An exposed tryptophan, on a strand beside a patch of serine, glutamine and asparagine side chains, marked the binding site on the target, a DUF3127 domain-containing protein from Chryseobacterium sp. Structures were modelled, and computation rather than measurement decided whether each swap strengthened binding, weakened it or left it unchanged.

Target sequence: MEIYGTIIRRTEVEQKTENFRVQKFILDASYRDNTSGQMYENTLEFQVSGNSIEKLAAISDNSRVKVFFSPQGKEVEKKDGSGKFIAQNLNAWKFELLIQNQNGTQQSTGNNQSTTGSVYQK

Starting minibinder: SPAAARYLRSLLGMERQYGPPLDRALEALRRGDQEAFLAELARAADELGKEDVDAWFEVRSAIDFFRGDASEDPGFLEDLRRLYREYLRRRQ

Backbone model:
């Protein structure tokens, strides 16, 4: 799956085990309805691990990107037997850095299809 | 290929940590059977995920990373297979 947005912040890399590292980043995927001009806020948390940590490290905060990702979800039984919950991640595995005039769907900082960055980090 | 070497290091780390559930996937990799490799990774994730949801995410994410790297390099599977067979020979 693919989504456009601005990387507005990221966590430190967390070493979960000797061989497993994870990092999260926040994508501002807010978009404007071309007909009404209404802005629709859309802030998503993504996860990277493995080689994708190095791919993300090559991209600075406030960069506009196309993110390639897979939604991952697993229904998990609670250990005490009190019910279930859904554990889920948006697993990012590829990035394309967007630049001005890259193609007809690319955007400047103006009124193209791209989501401009808004501040979602607090 | 640096990407194949990093991916192999991750696979071998998972095998050290999680043990036998990954062995069928590694055997499929040794054979160069991509479809079996990905299917056995999914099976291993489901087996591990019965008790460890983080293991499930780790192993399932390895499927995505393989697809990503293979999409960027048509020779990725063969490079990965060659490196793994080389690793096995060094351990004899």
């Amino acid at each position: 799956m693919e989504i456009y947005g601005t990387i507005i912040r990221r966590t430190e890399v967390e070493q979960k085990t000797e061989n497993f590292r994870v990092q999260k980043f926040i994508l501002d995927a807010s978009y404007r309805d071309n007909t009404s001009g209404q802005m629709y806020e859309n802030t998503l948390e993504f996860q990277v691990s493995g080689n994708s940590i190095e791919k993300l490290a090559a991209i600075s905060d406030n960069s506009r990107v196309k993110v390639f990702f897979s939604p991952q979800g697993k229904e998990v039984e609670k250990k005490d037997g009190s019910g279930k919950f859904i554990a889920q991640n948006l697993n990012a595995w590829k990035f394309e850095l967007l630049i001005q005039n890259q193609n007809g769907t690319q955007q400047s900082t103006g009124n193209n299809q791209s989501t401009t960055g808004s501040v979602y980090q607090k | 290929s640096p990407a194949a070497a990093r991916y192999l290091r991750s696979l071998l780390g998972m095998e050290r940590q999680y043990g036998p559930p990954l062995d069928r996937a590694l055997e499929a990799l040794r054979r160069g059977d991509q479809e079996a490799f990905l299917a056995e990774l999914a099976r291993a994730a489901d087996e591990l995920g019965k008790e460890d949801v983080d293991a499930w995410f780790e192993v399932r994410s390895a499927i995505d990373f393989f697809r990503g790297d293979a999409s960027e390099d048509p020779g990725f599977l063969e490079d990965l297979r060659r490196l793994y067979r080389e690793y096995l020979r060094r351990r004899q």

The binder met the target through helices 1 and 4. All swaps were in the binder, and each candidate was compared with the parent sequence, the best design up to that point.

M14L/Q17K/G49N scored below the parent sequence. On helix 1, K17 still lay against target T17 but lacked the glutamine's hydrogen bond, and binder G13 lost its backbone bond to target N19. L14 made no lasting contact, while N49, on helix 3, reached target K74. The lost polar bonds may have outweighed that gain.

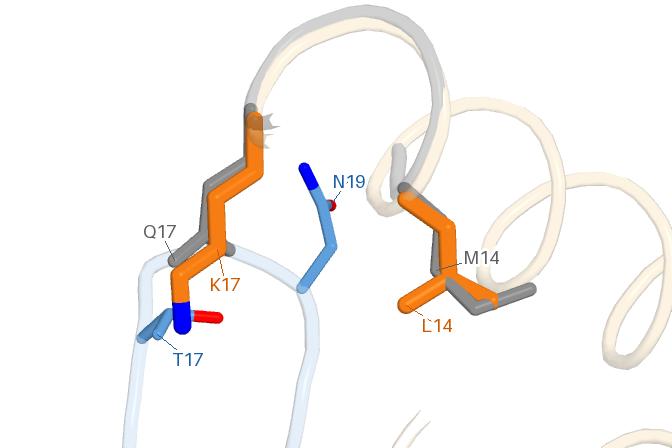
Q17K and M14L near target T17 and N19, with old side chains gray, new ones orange and target residues blue. The close-ups each come from a single predicted structure, whose polar contacts are dashed; the text goes by what most predictions agree on, which may be fewer bonds.

For R6M/D64K, the predicted effect was strongly negative. Binder R6 had rested on target N51, and D64, on helix 4, had hydrogen-bonded to target S70, Q72 and N91 while lying against W93. The candidate could not be placed reliably, but lysine cannot accept hydrogen bonds as a carboxylate does.

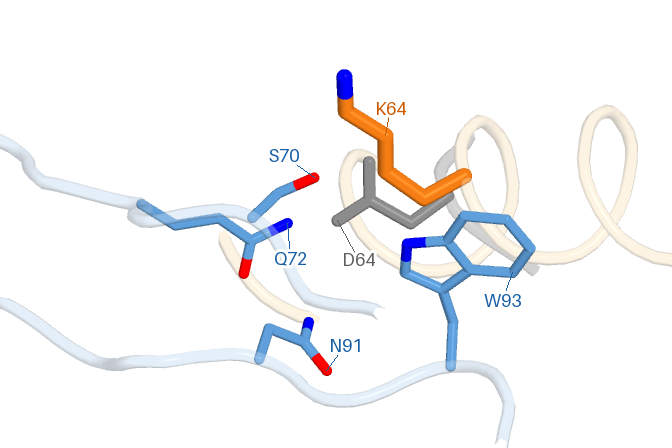
D64K with target S70, Q72, N91 and W93.

Q17V/R60L/F65Y was far inferior by the score, and its placement was uncertain. Valine could not keep the bond to target T17, and R60 had only grazed target Q72. Binder F65 had sat among target S49, S52, N91 and W93, where an added hydroxyl may not have fitted.

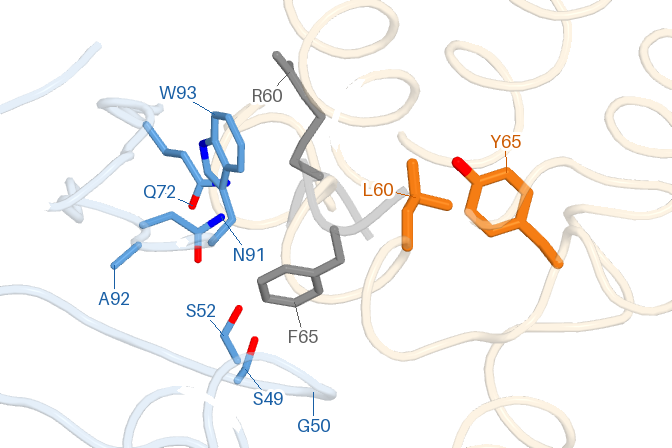
F65Y and R60L, overlaid on the parent's pose, with target S49, S52, Q72, N91 and W93.

Y7F/E58Y scored about level with the parent sequence. Position 7 stayed marginal to the interface. Y58 kept the glutamate's contact with target F20 and added a hydrogen bond to the backbone of target N19, but binder D54 lost its salt bridge to target K16, perhaps cancelling the gain.

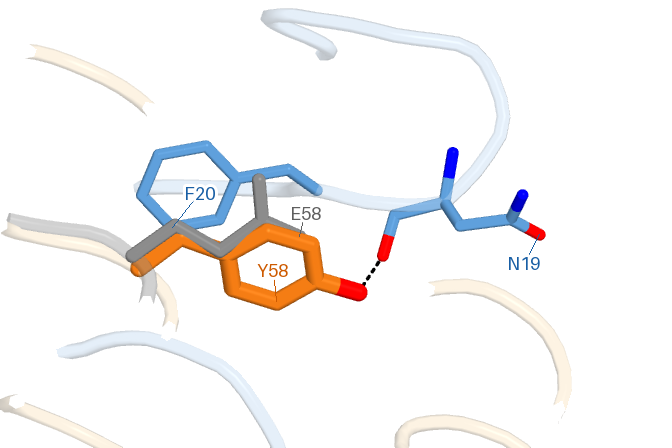
E58Y with target N19 and F20.

Y7K/D64Q/E72D scored far below the parent sequence and gave no dependable model of the complex. Besides removing the charge from D64, it shortened binder E72, which had paired with target K55 and touched K94. Either change could have weakened the polar contacts of helix 4.

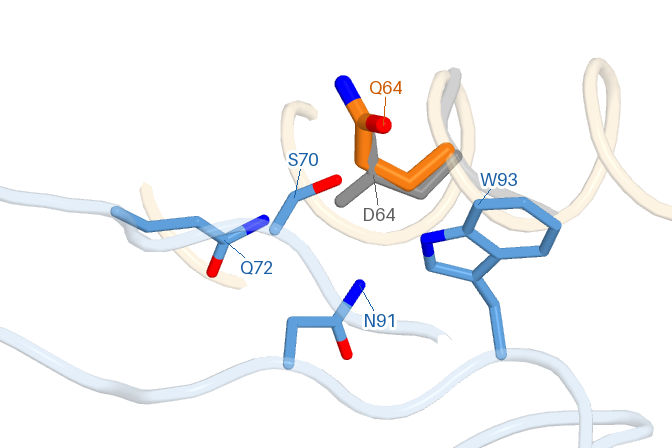
D64Q, overlaid on the parent's pose, with target S70, Q72, N91 and W93.

The predicted effect of S10F/D64R was roughly neutral. R64 gave up the aspartate's hydrogen bonds and only leaned on target N91, while F10, replacing a serine with no lasting contact, met target N19 and Y120. The binder shifted, and its E58 replaced Q17 in bonding to target T17. This rearrangement may have compensated for losing D64.

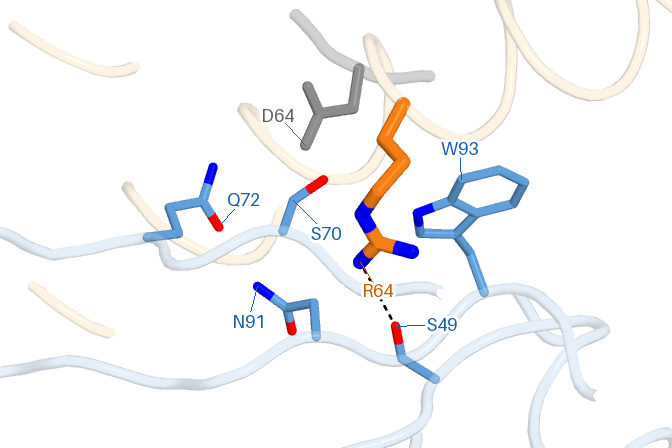
D64R with target S49, S70, Q72, N91 and W93.

R6L/W56Y/G68Y was comparable to the parent sequence by the score. L6 left target N51 for Y120. Binder W56 had covered target Q72, G73 and K74, and the smaller tyrosine retained K74 and bonded to the G73 backbone. Y68 lay against target W93, but binder D64 lost both W93 and S70, suggesting an even trade.

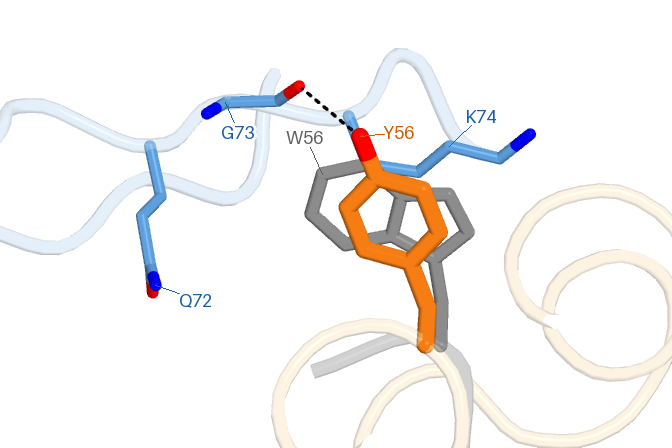
W56Y with target Q72, G73 and K74.

S10Q/R60Y/D69Y had a negative predicted effect, and its binding geometry was unresolved. Binder positions 10 and 60 had made little contact, whereas D69 had hydrogen-bonded to target N51 and paired with K55. An uncharged tyrosine could not preserve that salt bridge, a plausible cost.

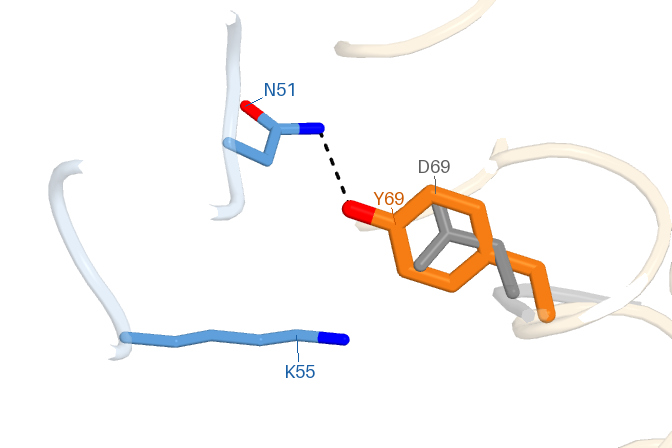
D69Y with target N51 and K55.

R6E/F57Y/D64H was inferior by the score and could not be positioned with confidence. Binder F57 had rested on target Q72, A87, Q88 and N89, a surface that might not accommodate a hydroxyl. The charge reversal at 6 and the loss of the carboxylate at 64 were also possible causes.

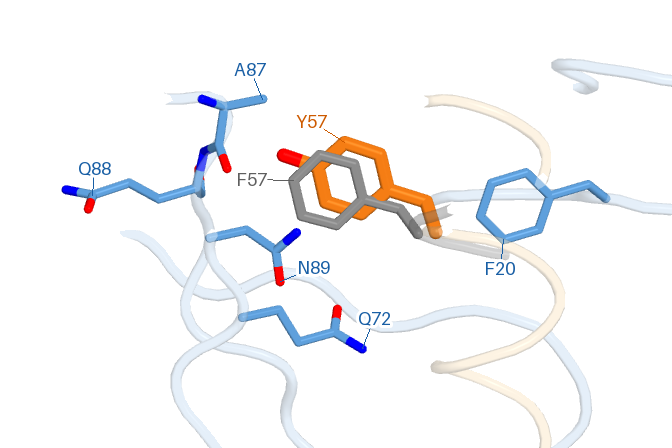
F57Y with target F20, Q72, A87, Q88 and N89.

A3S/E58I left the score essentially unchanged. S3, on helix 1, gained a backbone hydrogen bond with target N51, while binder R6 lost its contact there and D54 lost its salt bridge to target K16. Isoleucine met target F20 as glutamate and tyrosine had, so that contact apparently needed no charge.

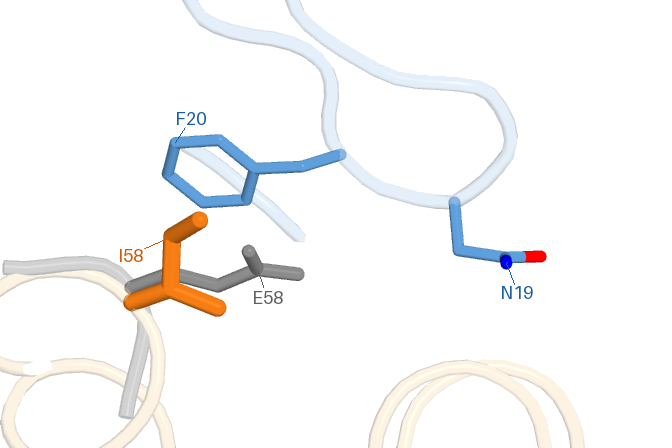
E58I with target N19 and F20.

G13R/S71A/D79E scored above the parent sequence and took its place. R13 lay against target N19 instead of bonding through its backbone, and neither A71 nor E79, on helix 5, held a target contact. Binder D54 settled against target K16, while F65 withdrew from target S49, S52 and N91. These contacts did not clearly explain the gain.

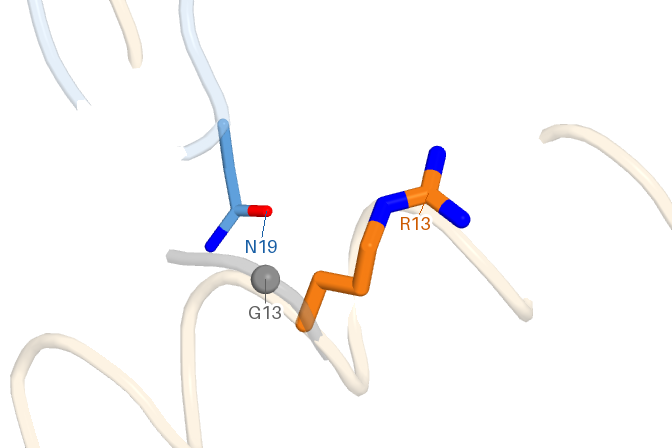
G13R with target N19.

Against this new parent sequence, the predicted effect of Y18S/G49W was strongly negative. Neither position made substantial target contact before or after. Elsewhere, binder R13 gained a bond to target N19, but R6 lost target N51 and Q17 its bond to target T17. The swaps may have disturbed the binder's own helix packing.

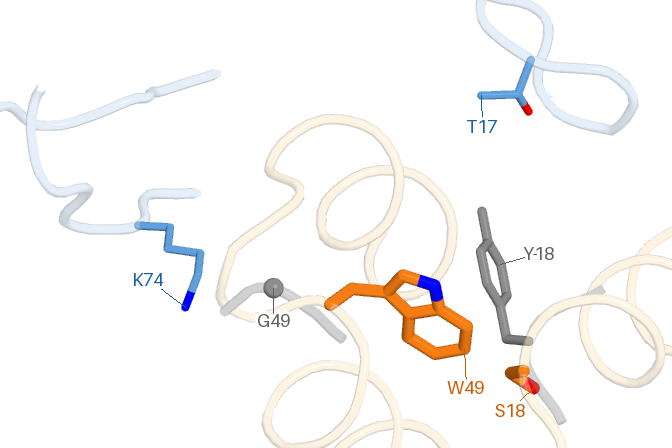
G49W and Y18S with target T17 and K74.

Q17G/F57S/E72W scored far below the parent sequence, with no trustworthy placement. It removed the side chains that had bonded to target T17, covered target A87 and its neighbours, and formed a salt bridge with target K94. Any of these losses could have mattered.

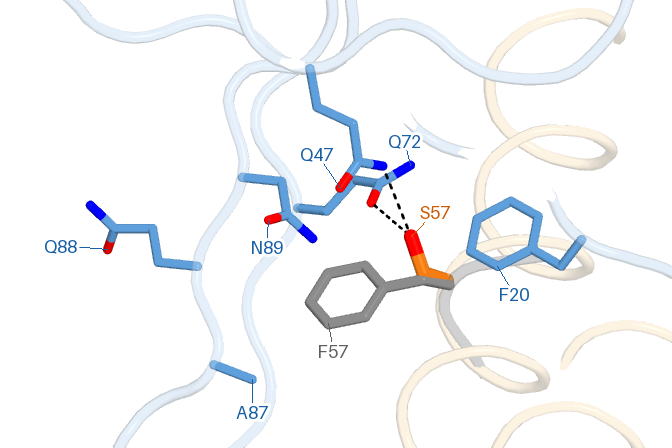
F57S with target F20, Q72, A87, Q88 and N89.

R13G/F65N was far superior by the score and became the parent sequence. The restored glycine recovered its backbone bond to target N19. Where F65 had lain against target W93, N65 hydrogen-bonded to target S52 and to both the side chain and backbone of S49. Binder A3 and R6 also gained bonds to target N51. A small amide plausibly suited this serine-lined spot better than a ring, although F65N was never tested alone.

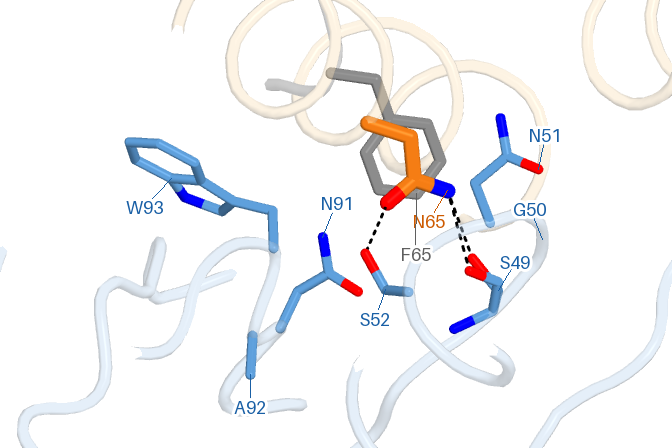
F65N with target S49, N51, S52, N91 and W93.

M14E/Y18S/G49A scored below that parent sequence. E14 put a negative charge near target E18, probably an unfavorable pairing, and binder G13 lost its bond to target N19. S18 gave up the tyrosine's faint contact with target T17, and A49 only skimmed target K74.

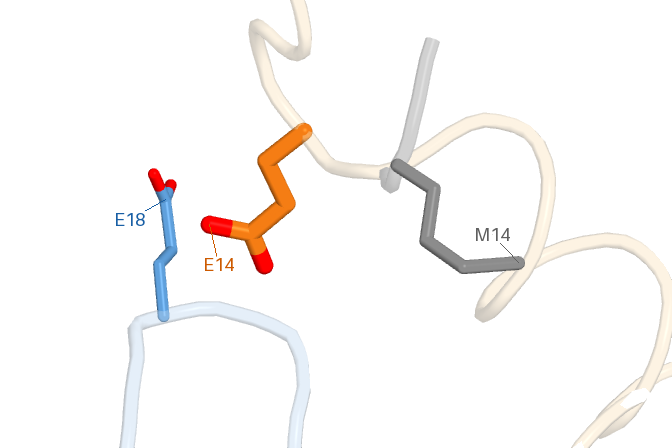
M14E with target E18, the earlier binder overlaid on the new pose.

The predicted effect of R60H/D69H was strongly negative. Position 60 remained at the fringe of target Q72. H69 kept the hydrogen bond to target N51 but not the salt bridge to K55, and binder R6 lost its own bond to N51. As with D69Y, the missing negative charge was a likely contributor.

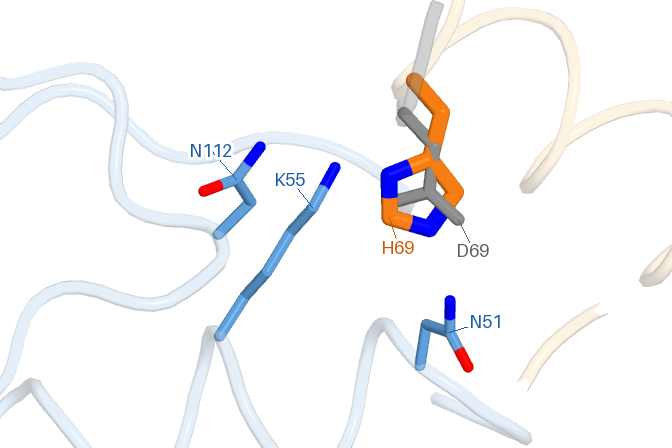
D69H with target N51 and K55.

The best design overall was the product of R13G/F65N, which differed from the start by F65N/S71A/D79E. It scored far above the starting binder and had a confidently modelled interface.

Final sequence: SPAAARYLRSLLGMERQYGPPLDRALEALRRGDQEAFLAELARAADELGKEDVDAWFEVRSAIDNFRGDAAEDPGFLEELRRLYREYLRRRQ

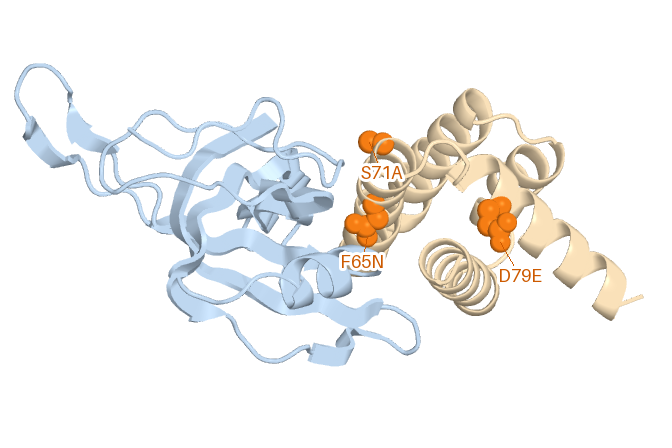
The final complex, with the target pale blue, the binder pale orange and side chains that differed from the start as orange spheres.

The predictions favored a binder whose helix 4 matched aromatic rings to the target's strands and small polar groups to its hydrogen-bonding side chains. Binder F57 covered target Q72 and A87 to N89, and an aromatic residue at 56 lay over target K74. S61 bonded to target Q72, D64 to target S70, Q72 and N91, and N65 to target S49 and S52, while acidic residues at 69 and 72 paired with target K55. On helix 1, A3 and R6 engaged target N51, the G13 backbone held target N19, and Q17 met target T17. Position 58 tolerated varied side chains against target F20.

The predictions disfavored losing the charge at binder position 69, placing an acid at 14 near target E18, and replacing F57, Y18 or G49. Replacing D64 was tolerated only alongside S10F, with a shifted pose. Because swaps always came in groups, these preferences remained inferences about individual positions.